The target is a K Homology domain-containing protein from Candidatus Micrarchaeota.

Target sequence: MQVVKIPSERVPVLIGKKGEVKAEIKRRGKVELDVDDEGEVQISSKESVGEWKSTEVVKAIGRGFSPDKAFKLFSDEFYLKVIDLKEIFGSDKDITRHKGRVIGHAGKAKRVIEATSGADLSVYGNTIGILGRLDEVGLAESAVGKLLEGASHAKVYSLLEKGRRRAREERLWETK

Starting binder sequence: HRLTDEEIEELISAILAEAIILAGGGNLPKVFIELYIKVRAKYSEENKKRMDKVLDRRMAALQ

This is the structural model for those sequences.
Amino acid sequence: MQVVKIPSERVPVLIGKKGEVKAEIKRRGKVELDVDDEGEVQISSKESVGEWKSTEVVKAIGRGFSPDKAFKLFSDEFYLKVIDLKEIFGSDKDITRHKGRVIGHAGKAKRVIEATSGADLSVYGNTIGILGRLDEVGLAESAVGKLLEGASHAKVYSLLEKGRRRAREERLWETK
Amino acid sequence: HRLTDEEIEELISAILAEAIILAGGGNLPKVFIELYIKVRAKYSEENKKRMDKVLDRRMAALQ
Repeated sequence: MQVVKIPSERVPVLIGKKGEVKAEIKRRGKVELDVDDEGEVQISSKESVGEWKSTEVVKAIGRGFSPDKAFKLFSDEFYLKVIDLKEIFGSDKDITRHKGRVIGHAGKAKRVIEATSGADLSVYGNTIGILGRLDEVGLAESAVGKLLEGASHAKVYSLLEKGRRRAREERLWETK
Repeated sequence: HRLTDEEIEELISAILAEAIILAGGGNLPKVFIELYIKVRAKYSEENKKRMDKVLDRRMAALQ
């Protein structure tokens, strides 16, 4: 059995208007899923992989991903990484500033990172969620990490593009 | 190549050994399953089913 806490305001998203989101998680993960109104989610199954994947789906919804995006985590190819800004920064002011850097003016930084890496990003509360294939998550995590370290957006975009080219070259080598 | 139950048990034990090192006293079950899924992804769908069956049997025995 797994226990996941999500923000109480995300509970309606996890359930869905007619309970359809919860029902789909139970069906695809082959899990029992119980959620209270405070956001405590209990997930259990005899199938270890289904239990784990369902737990990751619930975490993704809790960190601001839509159910449609979170459901990608039922595929073996997709991964979730959550960066907790409270573990990195000591003040709400620092957290707010760095969230702003990751989003960028008019959302540009977030869009560039998503487009170049291929991963989906969610800036929610005190976390930055990254969802994608393993190499996509790695590229996005590196870019976000550099921004959190104070690197300029221009430098981060350059490093991100360079990393994308290296990953593409590695894929071509593997297929030979 | 079709994995046998014995080959799968050896693989799971190797993954567990690596997970113990990586966890460093932390959350071993989480580290184990994450590593298992990454390794599992390299196998055919048929071998994944055989691997999951052995894993679930082993997990049930720990209960």

Nothing here rests on measurement; every structure and outcome is a computed prediction.

## Trial 1: E34D and L55K

Compared with the starting design, the binder carrying E34D and L55K shows a large loss of predicted affinity. Originally, binder Glu34 in helix 2 rests against target Trp52, and binder Leu55 in helix 3 against target Ser48. Aspartate shortens the first side chain, while lysine puts a charge on the second. The variant cannot be placed reliably on the target, and neither substitution can be singled out. The starting sequence remains the working design.

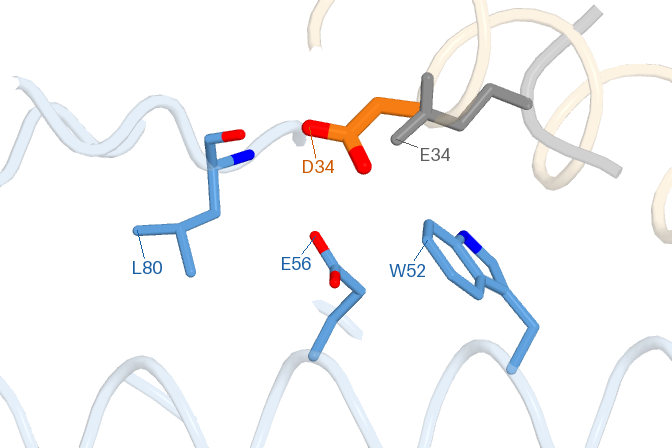
E34D is overlaid on the earlier pose, with the old side chain gray, the new one orange, and target Trp52, Glu56 and Leu80 blue. Only one of the repeated predictions is pictured each time, with dashes for its possible hydrogen bonds; only those that persist from model to model count as bonds in the text.

## Trial 2: R40K and L55P

With R40K and L55P, the binder is expected to bind far less avidly. Its Arg40, in helix 2, lies against target Val49 and forms a salt bridge with target Asp76, despite the nearby positive charge of target Lys53. Lysine keeps the charge but lacks arginine's broad guanidinium group. Proline replaces the leucine beside target Ser48 and may distort helix 3. No dependable complex emerges to distinguish these explanations.

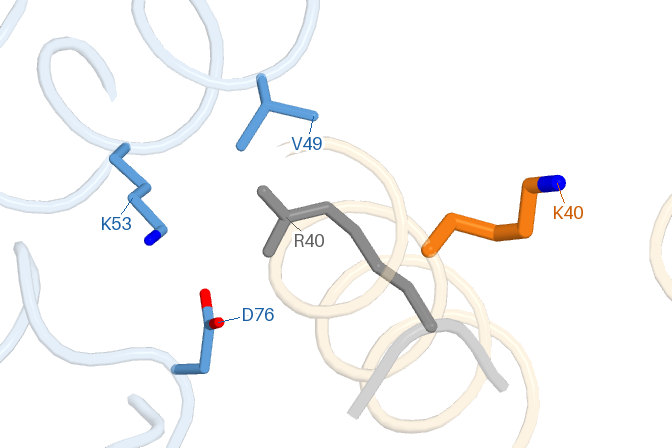
R40K is overlaid on the earlier pose beside target Val49, Lys53 and Asp76.

## Trial 3: R40L and D56N

With R40L and D56N in place, the binder is predicted to fall far short of the working design, and its placement is uncertain. Leucine cannot form the salt bridge to target Asp76. Binder Asp56, in helix 3, normally touches target Glu47 and hydrogen bonds to the backbone and side chain of target Ser48. Asparagine removes its charge but can still hydrogen bond, making this the milder change chemically.

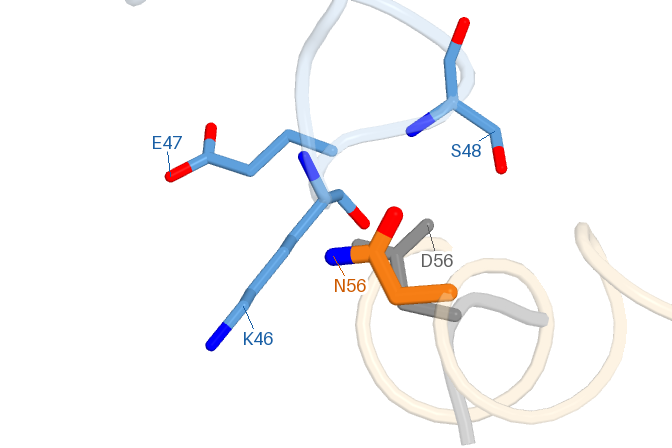
D56N is overlaid on the earlier pose beside target Lys46, Glu47 and Ser48.

## Trial 4: R40L and M59H

Relative to the working design, the binder carrying R40L and M59H shows a steep drop in computed affinity, with no clear binding mode. Binder Met59, in helix 3, only grazes target Ser48, so histidine has little contact to disrupt. Losing the arginine that pairs with target Asp76 seems the likelier cause, although the trial does not isolate it.

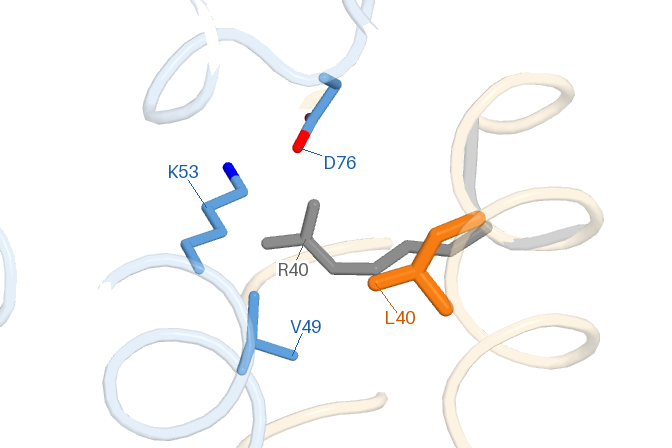
R40L is superimposed on the earlier pose near target Val49, Lys53 and Asp76.

## Trial 5: K30A and D56W

With K30A and D56W, the binder is predicted to hold the target much less tightly. Alanine trims binder Lys30, a helix 2 residue in marginal contact with target Lys59. Tryptophan replaces the small aspartate that hydrogen bonds to target Ser48. Such a bulky ring probably fits that polar spot poorly, but there is no trustworthy model of the complex to confirm it.

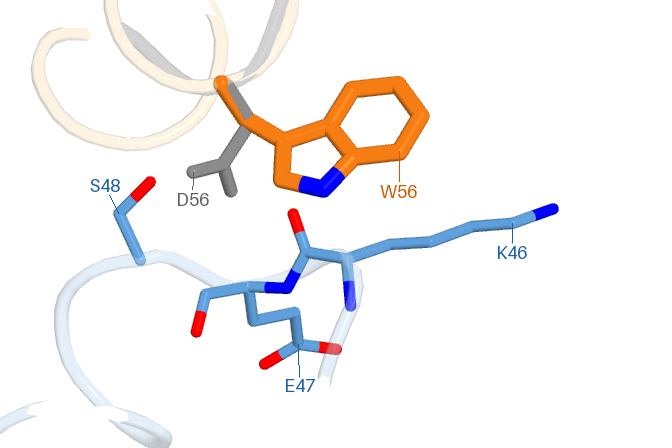
D56W is superimposed on the earlier pose near target Lys46, Glu47 and Ser48.

## Trial 6: S44D and L55V

With S44D and L55V in place, the modelled binder greatly underperforms the working design and finds no definite position on the target. Binder Ser44 sits in a loop with no lasting target contact. Valine at binder position 55 has less reach toward target Ser48 than leucine and is less favorable in a helix. Either substitution might act through the binder's own fold.

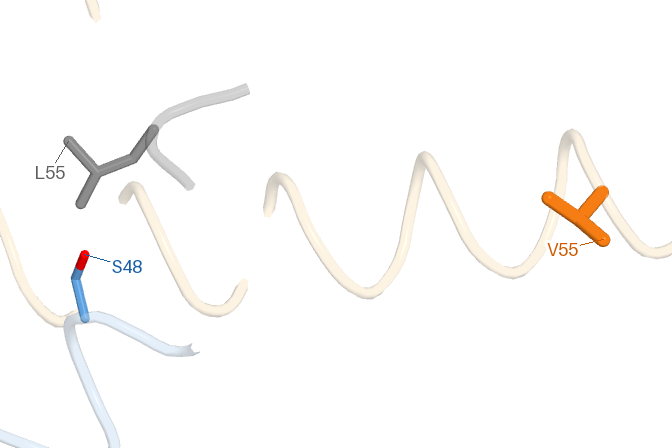
L55V is overlaid on the earlier pose next to target Ser48.

## Trial 7: E34L and L55S

Against the working design, the binder carrying E34L and L55S shows a large predicted loss of affinity, again without a reliable bound structure. Leucine offers target Trp52 a hydrophobic neighbor in place of glutamate, while serine removes most of the side chain facing target Ser48. Binder Leu55 keeps recurring in unfavorable pairs, which suggests that its nonpolar bulk matters.

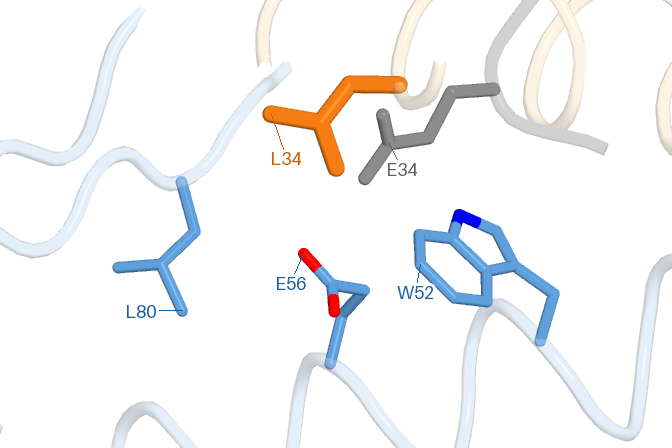
E34L is overlaid on the earlier pose near target Trp52, Glu56 and Leu80.

## Trial 8: I33V and E34D

With I33V and E34D, the binder is expected to bind more avidly. In helix 2, binder Val33 keeps isoleucine's contact with target Trp52, while Asp34 no longer holds a steady contact. Binder Phe32, Tyr36 and Leu55 now meet that tryptophan, and binder Glu45 is no longer close to the like charge of target Asp76. The smaller side chains may let the binder settle differently around the ring.

Both substitutions enter the working design. Since E34D is tolerated here, L55K becomes the stronger suspect in trial 1.

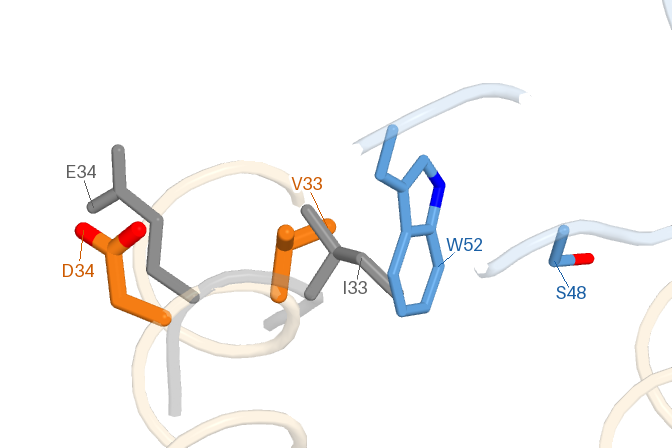
I33V and E34D are shown with target Ser48 and Trp52.

## Trial 9: A41R and D56N

With A41R and D56N in place, the binder is predicted to roughly match the working design, so neither is kept. In helix 2, binder Ala41 only brushes target Asp76, whereas arginine forms a salt bridge with target Glu77 and leans on target Tyr79. Binder Asn56 retains the hydrogen bond to the backbone of target Ser48 but loses the bond to its side chain and the contact with target Glu47. A gain and a loss may be cancelling.

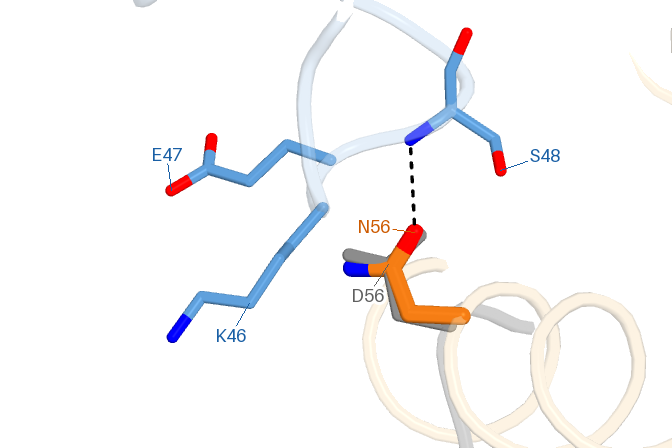
D56N is shown with target Lys46, Glu47 and Ser48.

## Trial 10: V33M and D34Q

Compared with the working design, the binder carrying V33M and D34Q shows a gain in predicted affinity. Binder Met33 reaches target Val49 as well as Trp52, and Gln34 restores the tryptophan contact that aspartate lacked. Binder Lys30 also meets the ring, while Phe32, Tyr36 and Leu55 leave it. Long, flexible, uncharged side chains plausibly cover this hydrophobic patch better. The pair shares the credit and is carried forward.

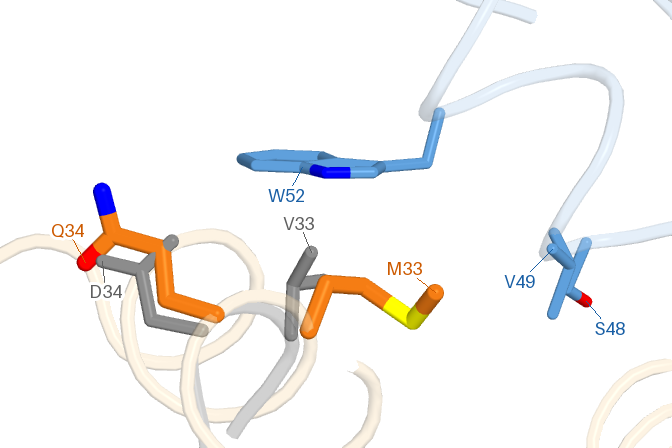
V33M and D34Q appear beside target Ser48, Val49 and Trp52.

## Trial 11: M33I and L55N

With M33I and L55N, the binder is expected to bind far more weakly, and no convincing complex forms. Isoleucine gives up the flexible methionine spanning target Val49 and Trp52, and asparagine replaces the leucine against target Ser48 with a polar amide. The starting design docks with isoleucine at position 33, so suspicion falls more on L55N.

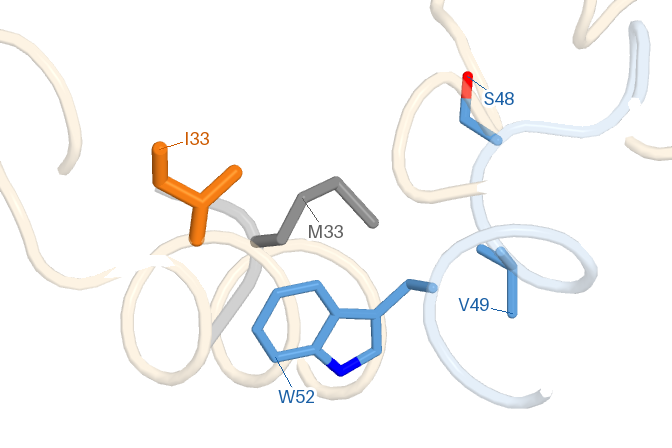
M33I is overlaid on the earlier pose beside target Ser48, Val49 and Trp52.

## Trial 12: K48N and D52P

With K48N and D52P in place, the binder is computed to trail the working design by a wide margin. Binder Lys48, in helix 3, forms a salt bridge with target Asp76 that neutral asparagine cannot reproduce. Binder Asp52 hardly reaches target Val49, but proline there removes a backbone hydrogen bond donor and could kink the same helix. The bound arrangement is unresolved, leaving both explanations open.

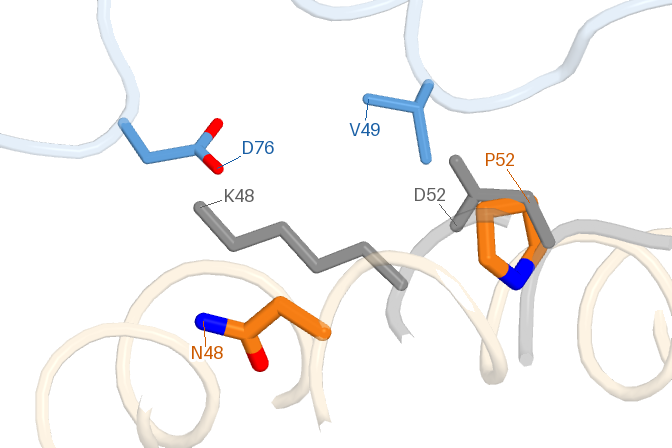
K48N and D52P are shown with target Val49 and Asp76.

## Trial 13: I37R and K48M

Relative to the working design, the binder carrying I37R and K48M shows a severe loss of predicted affinity and cannot be positioned with confidence. Binder Ile37, in helix 2, nestles against target Val49 and Trp52, so arginine would bring charge into a nonpolar contact. Methionine at binder position 48 does the reverse, removing the charge paired with target Asp76. Either mismatch could be costly.

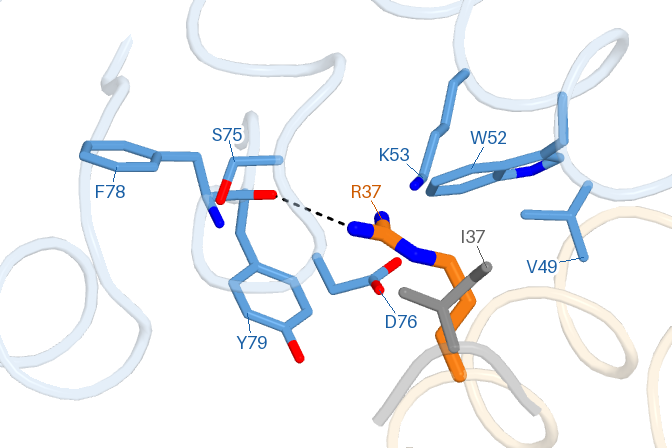
I37R is shown amid target residues including Val49, Trp52, Lys53, Asp76 and Tyr79.

## Trial 14: I37V and R40A

With I37V and R40A, the binder is predicted to bind much less avidly. Valine shortens the side chain covering target Val49 and Trp52, and alanine removes both the bridge to target Asp76 and the long stem lying on Val49. No well-defined complex results, perhaps because too little of helix 2 is left to grip the target.

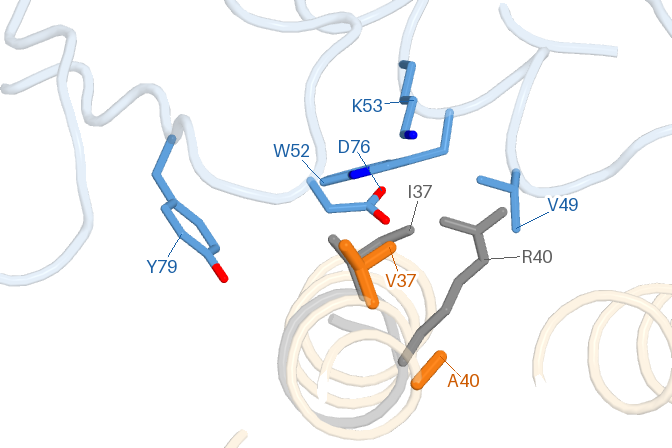
I37V and R40A appear with target Val49, Trp52, Lys53, Asp76 and Tyr79.

## Trial 15: I37L and R40K

With I37L and R40K in place, the modelled binder falls far below the working design. Binder Lys40 still pairs with target Asp76 but loses arginine's contact with target Val49. Binder Leu37 merely skims target Val49, Trp52, Asp76 and Tyr79, whereas isoleucine sits firmly on the first two. Binder Gln34 also loses target Trp52, and binder Lys48 loses its salt bridge. Both substitutions preserve chemical class, so side-chain shape seems to matter here too.

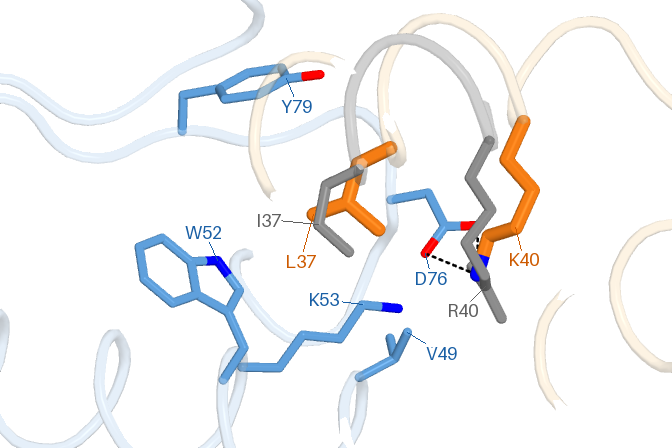
I37L and R40K appear with target Val49, Trp52, Lys53, Asp76 and Tyr79.

## Trial 16: L28P and K38M

Against the working design, the binder carrying L28P and K38M shows essentially no change in predicted affinity. Binder position 28, early in helix 2, makes no persistent target contact as leucine or proline, and helices often accept proline near their start. Further along, Met38 touches target Tyr79 as lysine does, suggesting that this contact needs no charge. Binder Lys30 also comes near the like charge of target Lys59. Neither substitution is retained.

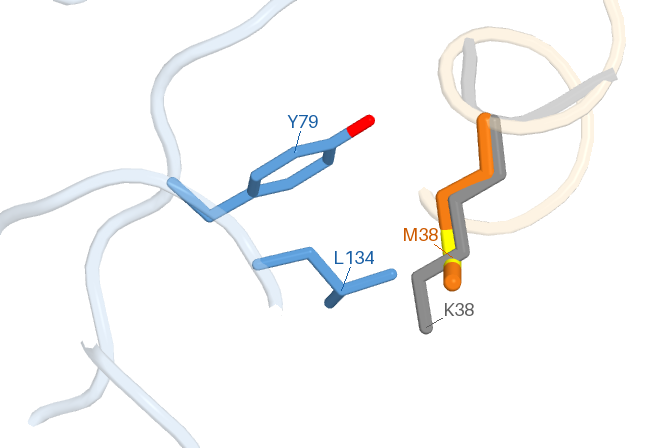
K38M is shown with target Tyr79 and Leu134.

## Trial 17: A41R and L55I

With A41R and L55I, the binder is expected to bind more tightly. Where alanine scarcely reaches target Asp76, binder Arg41 lies against it and forms a salt bridge with target Glu77. Binder Ile55 has less contact with target Ser48 than leucine does, but binder Met33 and Met59 now close onto that serine.

The pair joins the working design. Arginine plausibly suits this acidic target loop, consistent with trial 9, although it is not tested alone. Isoleucine keeps leucine's size and hydrophobicity, which may distinguish it from the earlier replacements at position 55.

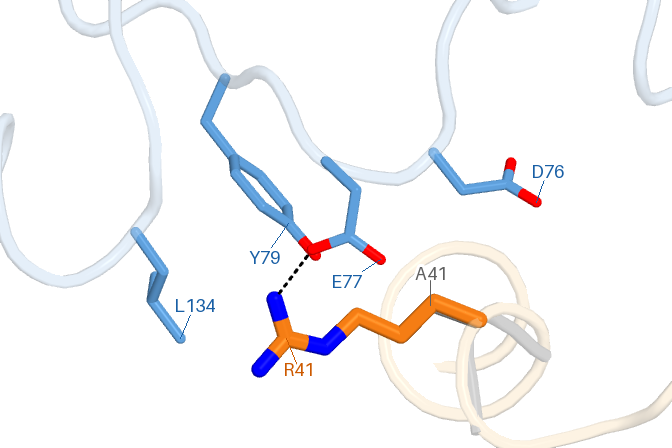
A41R is shown with target Asp76, Glu77, Tyr79 and Leu134.

## Trial 18: R41Y and M59Y

With R41Y and M59Y in place, the binder is predicted to underperform the working design. Binder Tyr41 stays against target Asp76 but gives up the salt bridge to target Glu77. Binder Tyr59 keeps the contact with target Ser48 and adds a hydrogen bond to target Gln2. Meanwhile, binder Met33 parts from target Val49, and binder Asp56 from target Glu47. The new hydrogen bond apparently does not repay these losses.

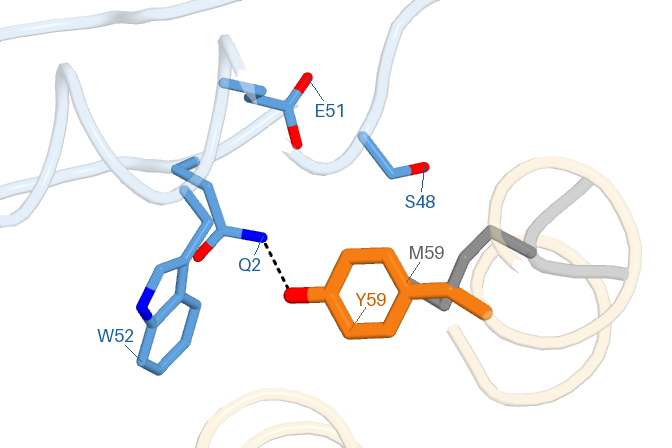
M59Y is shown with target Gln2, Ser48, Glu51 and Trp52.

## Trial 19: Y36H and R40F

Compared with the working design, the binder carrying Y36H and R40F shows a large drop in computed affinity, with no credible docking arrangement. Binder Tyr36 and Arg40, both in helix 2, normally rest on target Val49. Histidine offers a smaller, more polar ring, and phenylalanine cannot form a salt bridge with target Asp76. Any relief of repulsion from target Lys53 seems insufficient to compensate.

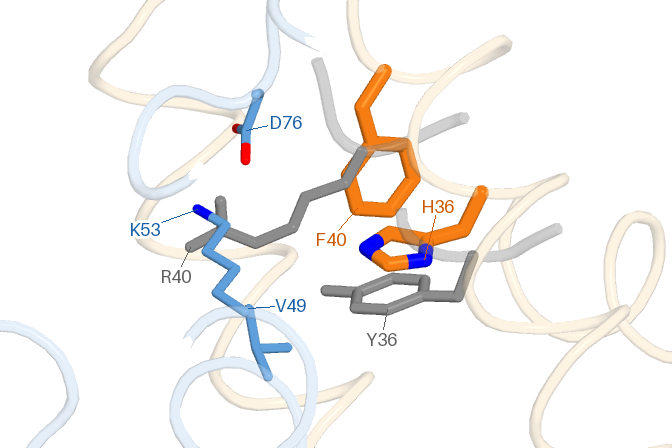
Y36H and R40F appear beside target Val49, Lys53 and Asp76.

## The resulting design

The best design is that of trial 17, which differs from the start by I33M, E34Q, A41R and L55I. It is predicted to bind far better than the starting design, and its interface is modelled with confidence.

Final binder sequence: HRLTDEEIEELISAILAEAIILAGGGNLPKVFMQLYIKVRRKYSEENKKRMDKVIDRRMAALQ

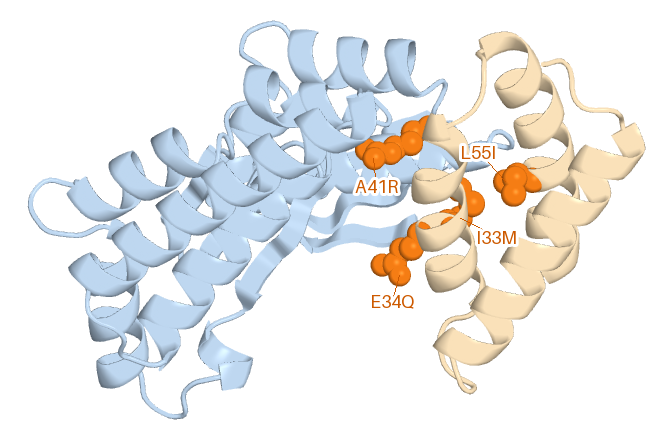
The whole final complex shows the target in pale blue and the binder in pale orange, with side chains that differ from the start as orange spheres.

## What this target wants from a binder

The predictions favor close, largely nonpolar coverage of target Val49 and Trp52, supplied by the binder's flexible Met33, branched Ile37 and aromatic Tyr36, with Gln34 and Lys30 flanking the tryptophan. At the target's acidic loop they favor long, positive side chains: binder Arg40 and Lys48 for Asp76, and Arg41 for Glu77. Near target Ser48, they favor a small hydrogen bond acceptor such as binder Asp56, with Met59 alongside and leucine or isoleucine at position 55.

Because substitutions come in pairs, the cautions about individual binder positions are inferences. The predictions discourage replacing Arg40, reshaping Ile37, removing the charge at 41 or 48, placing a bulky ring at 56, making 55 smaller or polar, and putting proline within helix 3.